# Side-chain choices for a minibinder against an ArsR-family regulator

The target is a bacterial transcriptional regulator of the ArsR family.

Target sequence: MDIKKAKNISFEEEAEIFKILGHPMRLKIVCGLLGEGLCVSDIEDCLGEPQPKISQHLAILRAKGIVRAEREGQNIRYRVVHPLVIKIAKLLEREKLKD

Starting binder: MTLDEYDRLSRDEAIEVMAEFARENPAARDAFRAFLESIRRGDDEDEILRRLARFFDVYMSDGEEFEERRAAR

Here is the predicted structure of the unmutated complex.
Amino acid sequence: MDIKKAKNISFEEEAEIFKILGHPMRLKIVCGLLGEGLCVSDIEDCLGEPQPKISQHLAILRAKGIVRAEREGQNIRYRVVHPLVIKIAKLLEREKLKD
Amino acid sequence: MTLDEYDRLSRDEAIEVMAEFARENPAARDAFRAFLESIRRGDDEDEILRRLARFFDVYMSDGEEFEERRAAR
Repeated sequence: MDIKKAKNISFEEEAEIFKILGHPMRLKIVCGLLGEGLCVSDIEDCLGEPQPKISQHLAILRAKGIVRAEREGQNIRYRVVHPLVIKIAKLLEREKLKD
Repeated sequence: MTLDEYDRLSRDEAIEVMAEFARENPAARDAFRAFLESIRRGDDEDEILRRLARFFDVYMSDGEEFEERRAAR
């Protein structure tokens, strides 16, 4: 493994995550899906956005391995699974809760 | 800006959109500068991510209005 290429690959992955999270709606979605996650109807209610727009964001996040969709009866639940994104989202929750 | 339009941006272009937001919002400006300085200084990952989270907090709160103003131009 070329050390220079390994370093470039490391920065490349982090830069991709930074870009994906650089949209305010994606930040809101990611924070809402931390922990136990949410079903699609709950995401729409929490964010106040129409389902087609939410579905577009979820498709991107799932394709990048940031969230996972799991079937719960007649509903689908999404939750964040990417370790770096989980770390960022937890830090965001601390910012909103600080005195 | 629509989701499709944002996703077609290069990484540099997406960073420039966030930098434009930082120029227009004082709290975002301070947070974004602190984040960039933390990277340049070589702080550990936790410190860098804490600065990033502060910027994202402002962006999540105020960024939709910014994107709407941009689109109206």

All structures and binding changes here come from a computational model that evaluates predicted interfaces, and none is measured.

## The helix 4 face and the N-terminal region

The first mutant is A53L, in binder helix 4, where the alanine rests against target L91 and L92. Predicted binding is far weaker, and the model finds no reliable pose for the complex. The helix probably sits too close to those leucines to leave room for a larger side chain. The starting sequence remains the working design.

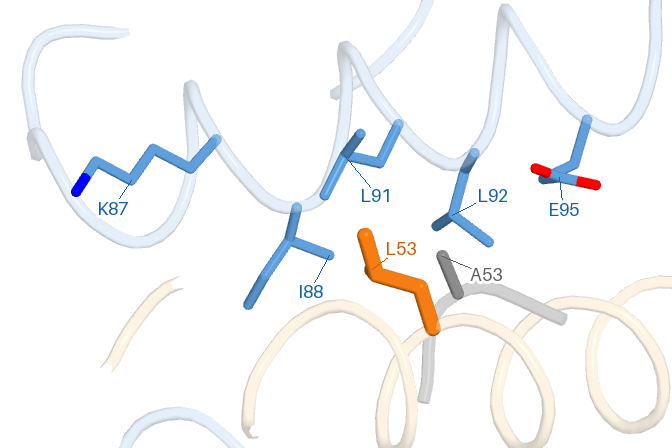
A53L with target K87, I88, L91, L92 and E95, showing the old side chain in gray, the new one in orange and target residues in blue. In every panel, a dashed line is a polar contact in that particular model; a bond that most other predictions lack is treated as absent in the text.

L9W changes the loop after binder helix 1, where the backbone of L9 hydrogen-bonds to target K19. It is predicted to impair binding severely and is dropped. No dependable pose emerges, but a bulky indole could plausibly distort the loop and pull that backbone away from the lysine.

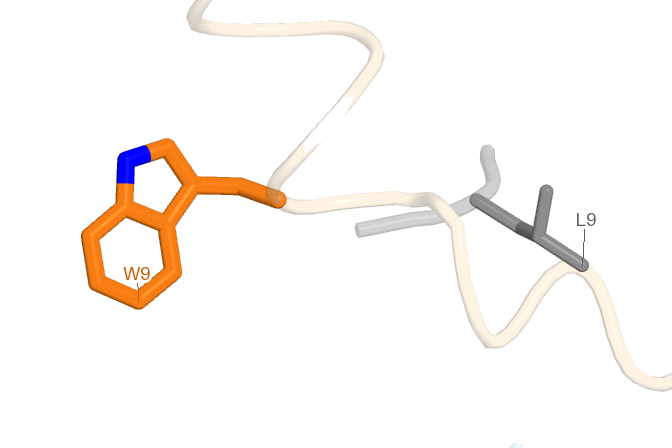
L9W, with the mutant laid onto the earlier design's pose and no target residue near enough to draw.

R11P, near the start of binder helix 2, replaces an arginine that forms salt bridges with target E12 and E16 and lies against A15, E16 and K19. Predicted binding is much stronger, so this becomes the working design. The proline touches only target A15, and binder Y6 loses its packing against target G22 and H23, so the contacts do not explain the gain. Proline often suits the first turn of a helix, and it may steady the neighboring loop.

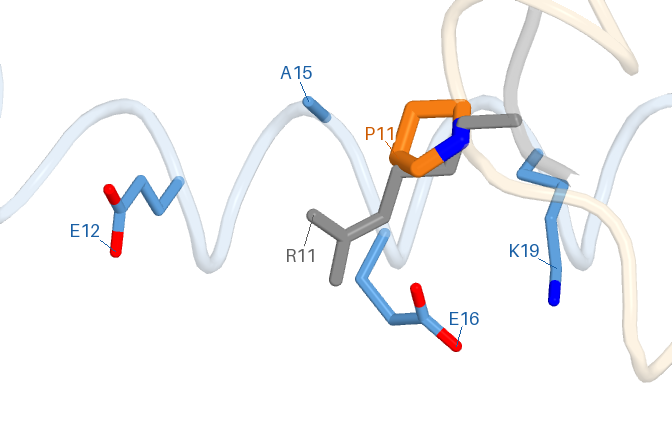
R11P with target E12, A15, E16 and K19.

The next mutant pairs L3W with M60W. Binder L3, in helix 1, touches target Q56 and H57, while M60, in helix 4, sits among target L27, K28, L92 and K96. The pair is predicted to weaken binding greatly, and neither mutation is kept. The model cannot place the binder with confidence. Crowding by tryptophan is a reasonable guess, but either site could be responsible.

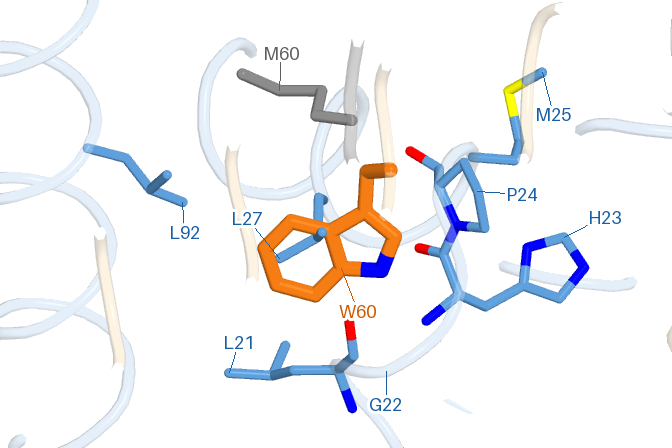
M60W, laid onto the earlier design's pose, with target L21, G22, H23, P24, M25, L27 and L92.

I15L alters a binder helix 2 residue that has no consistent contact with the target. It is predicted to improve binding and joins R11P in the working design. The leucine makes no consistent contact either, so the effect is presumably indirect. Leucine favors helices more than the beta-branched isoleucine does, and it may also fit better within the binder.

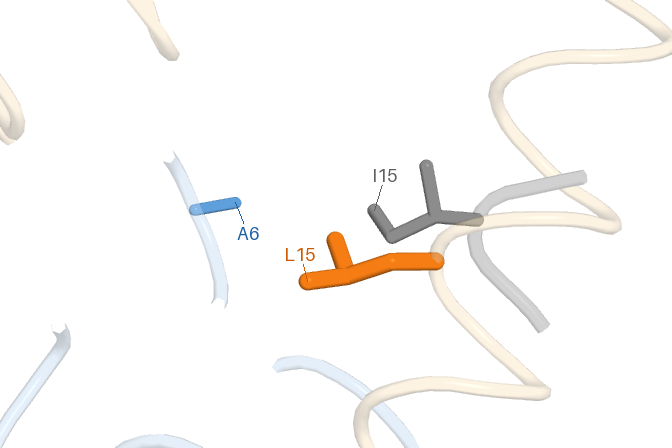
I15L with target A6.

L3Y returns to the binder leucine beside target Q56 and H57. Predicted binding falls sharply, and the leucine stays. The tyrosine lies against target H23, K53 and H57 and hydrogen-bonds to K53, while binder Y59 gains a hydrogen bond to the backbone of target G22. These additions do not account for the loss. The Q56 contact is gone, however, and a poor fit for aromatic rings here would also agree with the mutant containing L3W.

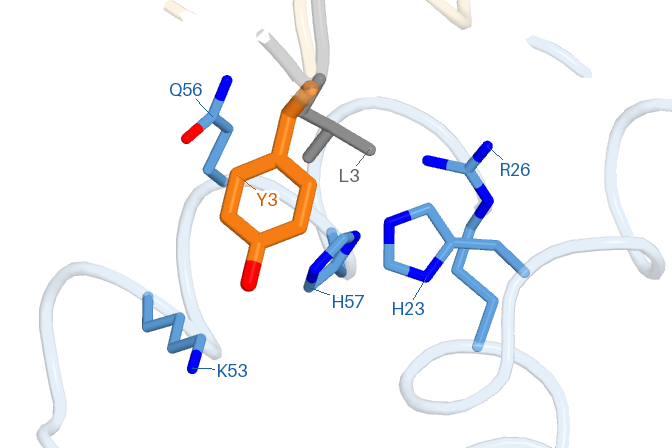
L3Y with target H23, R26, K53, Q56 and H57.

## Helix 4 and the supporting helix 3

D57W and M60G come together in binder helix 4. D57 touches target L92 and E95 and lies near the similarly charged D99, and M60 reaches target L27, K28, L92 and K96. The combination is predicted to impair binding heavily and is discarded. There is no trustworthy pose to inspect. Glycine removes the methionine's packing and tends to loosen helices, while tryptophan may be too bulky, but their effects cannot be separated.

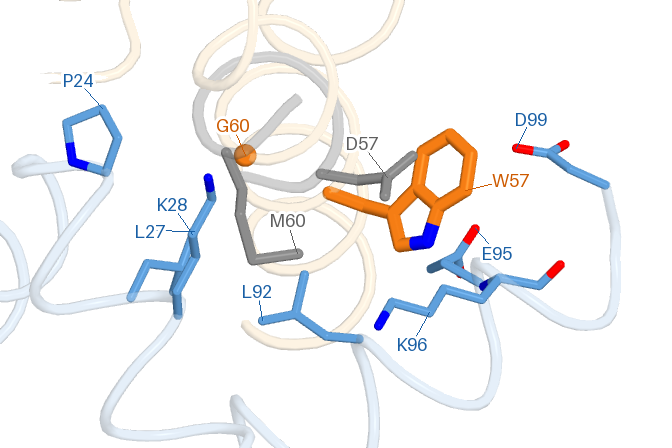
D57W and M60G with target P24, L27, K28, L92, E95, K96 and D99.

R33K exchanges a binder helix 3 residue that makes no lasting target contact. Predicted binding is essentially unchanged, and the working design keeps its arginine. The lysine also forms no lasting contact, and preserving a long, positive side chain probably leaves the binder much as it was.

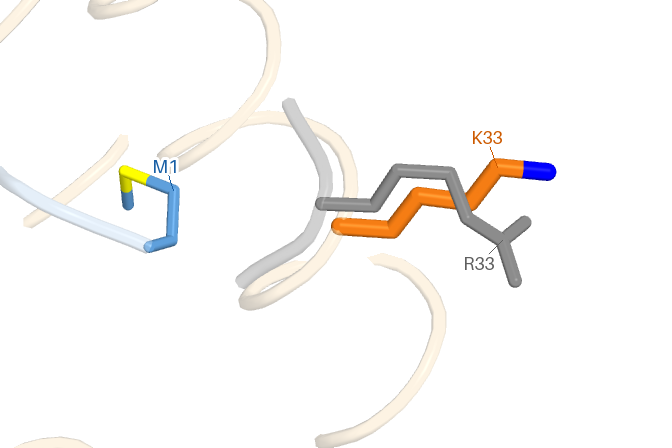
R33K with target M1.

A turn further along, E37I replaces a binder glutamate that likewise has no stable partner on the target. Predicted binding is much weaker, so the mutation is not kept. The isoleucine has no stable partner either, leaving the contacts silent on the cause. Its beta-branched shape may disturb helix 3 or the way it packs within the binder.

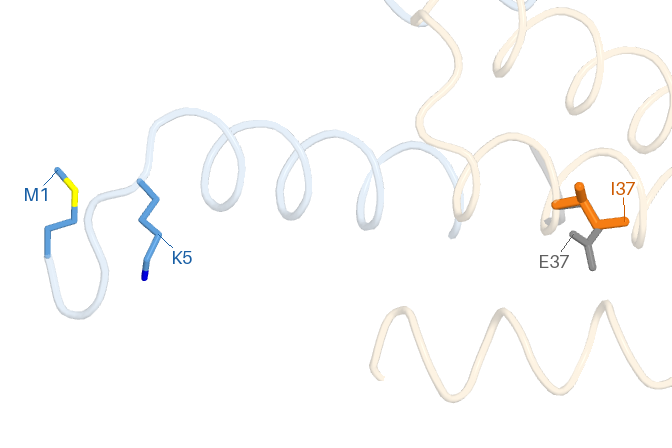
E37I with target M1 and K5.

## Around target P24 and the hydrophobic patch

Y59L is combined with S61E, both in binder helix 4. Y59 covers target G22, P24 and L27, whereas S61 does not consistently reach the target. The pair is predicted to impair binding greatly and is set aside. The leucine only grazes G22 and P24, and the glutamate finds no regular partner.

Elsewhere, binder M18 and F56 lose contact with target G22, binder L3 picks up target H23, and binder E45 no longer lies near target E14. Poorer coverage around G22 is a likely cause, although S61E may contribute.

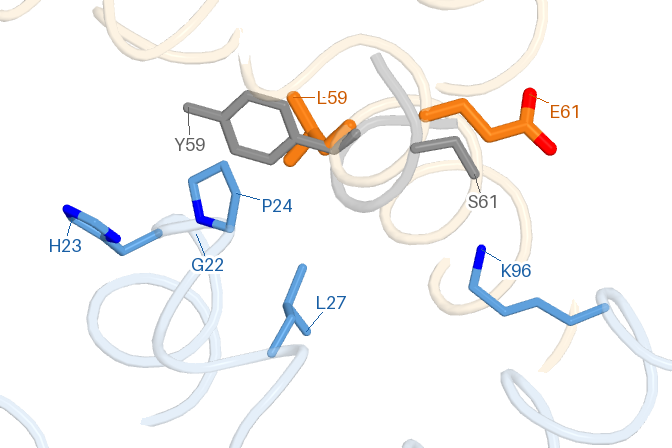
Y59L and S61E with target G22, H23, P24, L27 and K96.

E67T sits further along binder helix 4, where the glutamate leans on target P24. Predicted binding drops steeply, so E67 stays. Threonine hardly reaches P24, and binder F56 loses target G22, although binder Y6 regains packing with target G22 and H23 and binder Y59 hydrogen-bonds to the G22 backbone. Side-chain length may matter here, and threonine is also a poorer helix former.

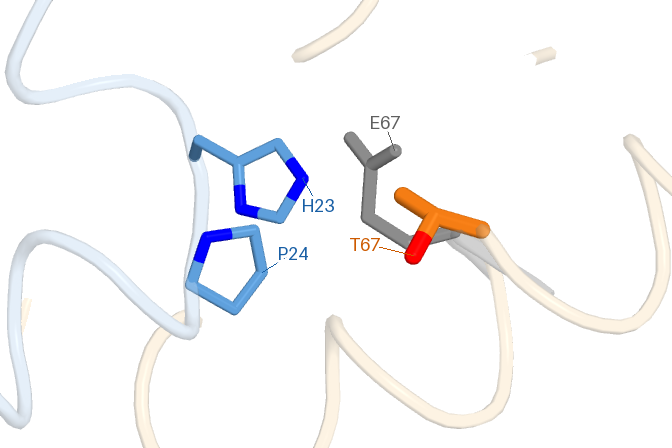
E67T with target H23 and P24.

F32W and F56V change two binder phenylalanines. F32, in helix 3, has no persistent target contact, while F56, in helix 4, nestles among target L21, G22, L27, I88 and L92. Predicted binding is far weaker, and both phenylalanines are retained. The model gives no convincing pose. Valine would probably leave much of this hydrophobic site unfilled, though the tryptophan could also upset the binder's fold.

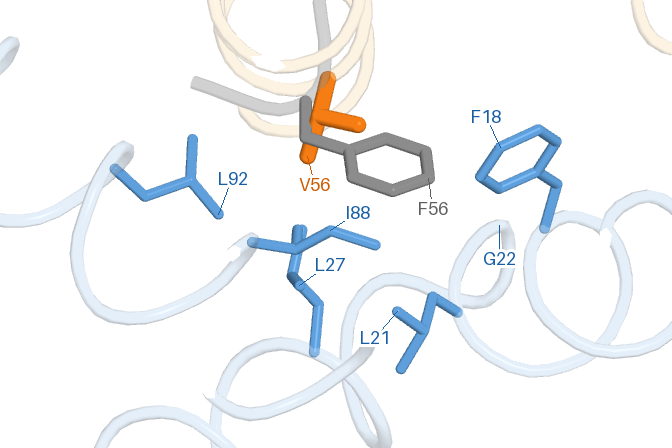
F56V with target F18, L21, G22, L27, I88 and L92.

Another mutant joins L52W with E67N in binder helix 4, where L52 touches target F18 and E67 touches target P24. It is predicted to impair binding severely and is not carried forward. The binder's placement becomes uncertain. Tryptophan may crowd F18, and asparagine may fall short of P24 as threonine does, but neither mutation is tested alone.

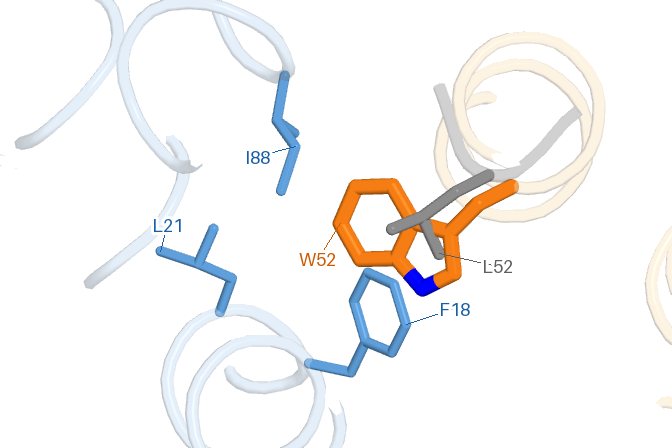
L52W with target F18, L21 and I88.

L49F enlarges a binder helix 4 leucine that contacts target F18, L84, K87 and I88. Predicted binding weakens greatly, leaving the working design as it is. The phenylalanine keeps L84, K87 and I88 but loses F18, and binder Y59 gains its hydrogen bond to the target G22 backbone. Both side chains are hydrophobic, which suggests that this site is selective about size and shape.

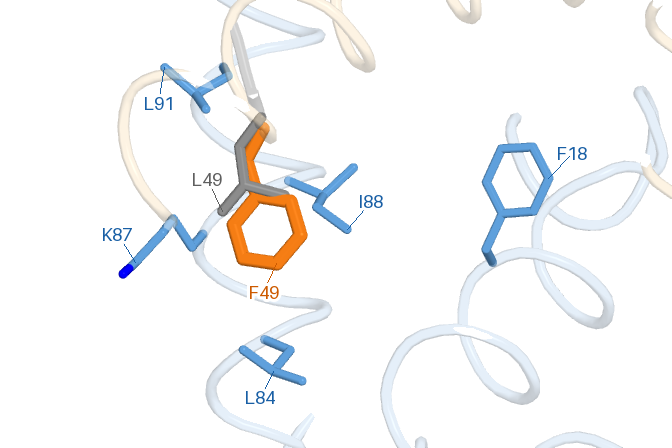
L49F with target F18, L84, K87, I88 and L91.

Y59I changes only the binder tyrosine lying over target G22, P24 and L27. The model predicts much weaker binding, and the tyrosine is kept. Isoleucine still meets P24 and L27 but misses G22. Together with the mutant containing Y59L, this suggests that the long aromatic side chain covers the target's loop better than a shorter aliphatic one.

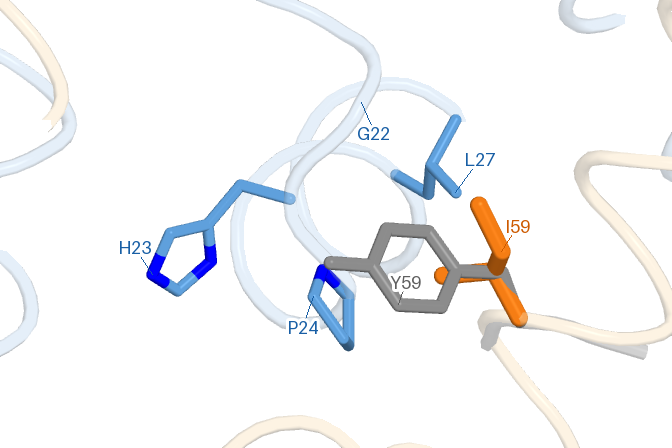
Y59I with target G22, H23, P24 and L27.

## The polar edges of the interface

E37L comes with D57R. Binder E37 has no regular target contact, and binder D57 lies against target L92 and E95, close to D99. The pair is predicted to improve binding, and both mutations enter the working design. The arginine contacts target L92, E95 and K96 and forms a salt bridge with D99, while the leucine makes no regular contact.

Turning charge repulsion into attraction is an appealing explanation, but no mutant isolates D57R. Leucine may also help by suiting helix 3 in a way that isoleucine does not, or it may carry a cost that the arginine outweighs.

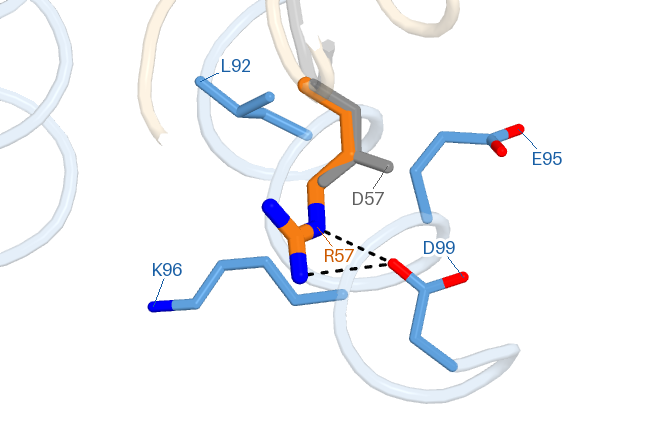
D57R with target L92, E95, K96 and D99.

Y6F is paired with R54E. In binder helix 1, Y6 rests on target K19 and hydrogen-bonds to the backbone of K19 and G22. In helix 4, R54 lies against target E95 and forms a salt bridge with it, near the positive K98. Predicted binding is far weaker, and neither mutation is adopted.

The phenylalanine touches target K19, G22 and H23 but has no hydroxyl for those hydrogen bonds, and the new glutamate puts a negative charge beside target E95. Binder L49 also loses target F18, and binder R57 loses target K96. Binder Y59 gains its bond to the G22 backbone, and binder E45 is no longer close to target E14. The lost hydrogen bonds, the charge reversal or both could explain the result.

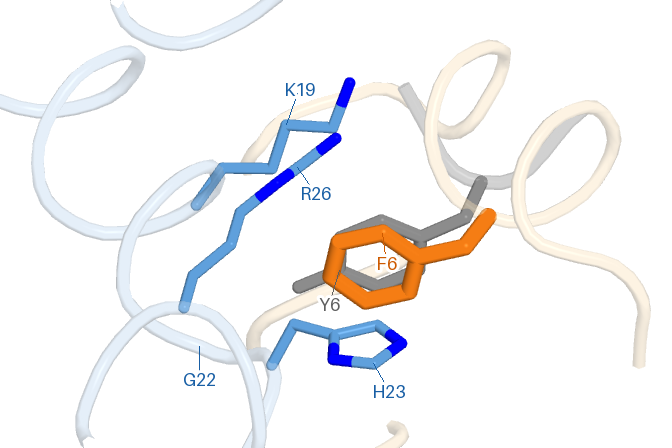
Y6F with target K19, G22, H23 and R26.

## What the target wants from a binder

The best design of the series carries R11P, I15L, E37L and D57R. Its interface is modelled with confidence, and its predicted binding is far stronger than that of the starting binder.

Final binder: MTLDEYDRLSPDEALEVMAEFARENPAARDAFRAFLLSIRRGDDEDEILRRLARFFRVYMSDGEEFEERRAAR

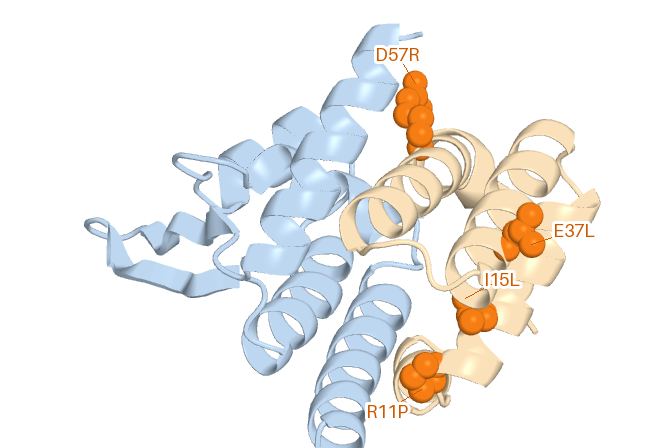
The whole final complex, with the target in pale blue, the binder in pale orange and side chains that differ from the start as orange spheres.

The predictions favor a closely fitted hydrophobic face on binder helix 4. The clearest preferences are leucine at 49 against target F18, L84 and I88, a small residue at 53 against target L91, and tyrosine at 59 over target G22 and P24. Binder L52, F56 and M60 complete this face, though the evidence for them comes only from paired mutations.

Around that face, the model prefers leucine at binder position 3 beside target H57, and the reach of glutamate at 67 beside target P24. Paired mutations also point toward a tyrosine at 6 that can hydrogen-bond to the target backbone, and arginines at 54 and 57 facing target E95 and D99. In the supporting helices, the favored design has proline at 11 and leucines at 15 and 37, possibly because they help hold the binder's shape.

The predictions argue against extra bulk at binder positions 3, 9, 49 and 53, shorter side chains at 59 and 67, isoleucine at 37 and, more tentatively, acidic residues facing the target's E95 and D99. An added contact or hydrogen bond is a poor guide by itself, since several mutants gain one while their predicted binding becomes much weaker.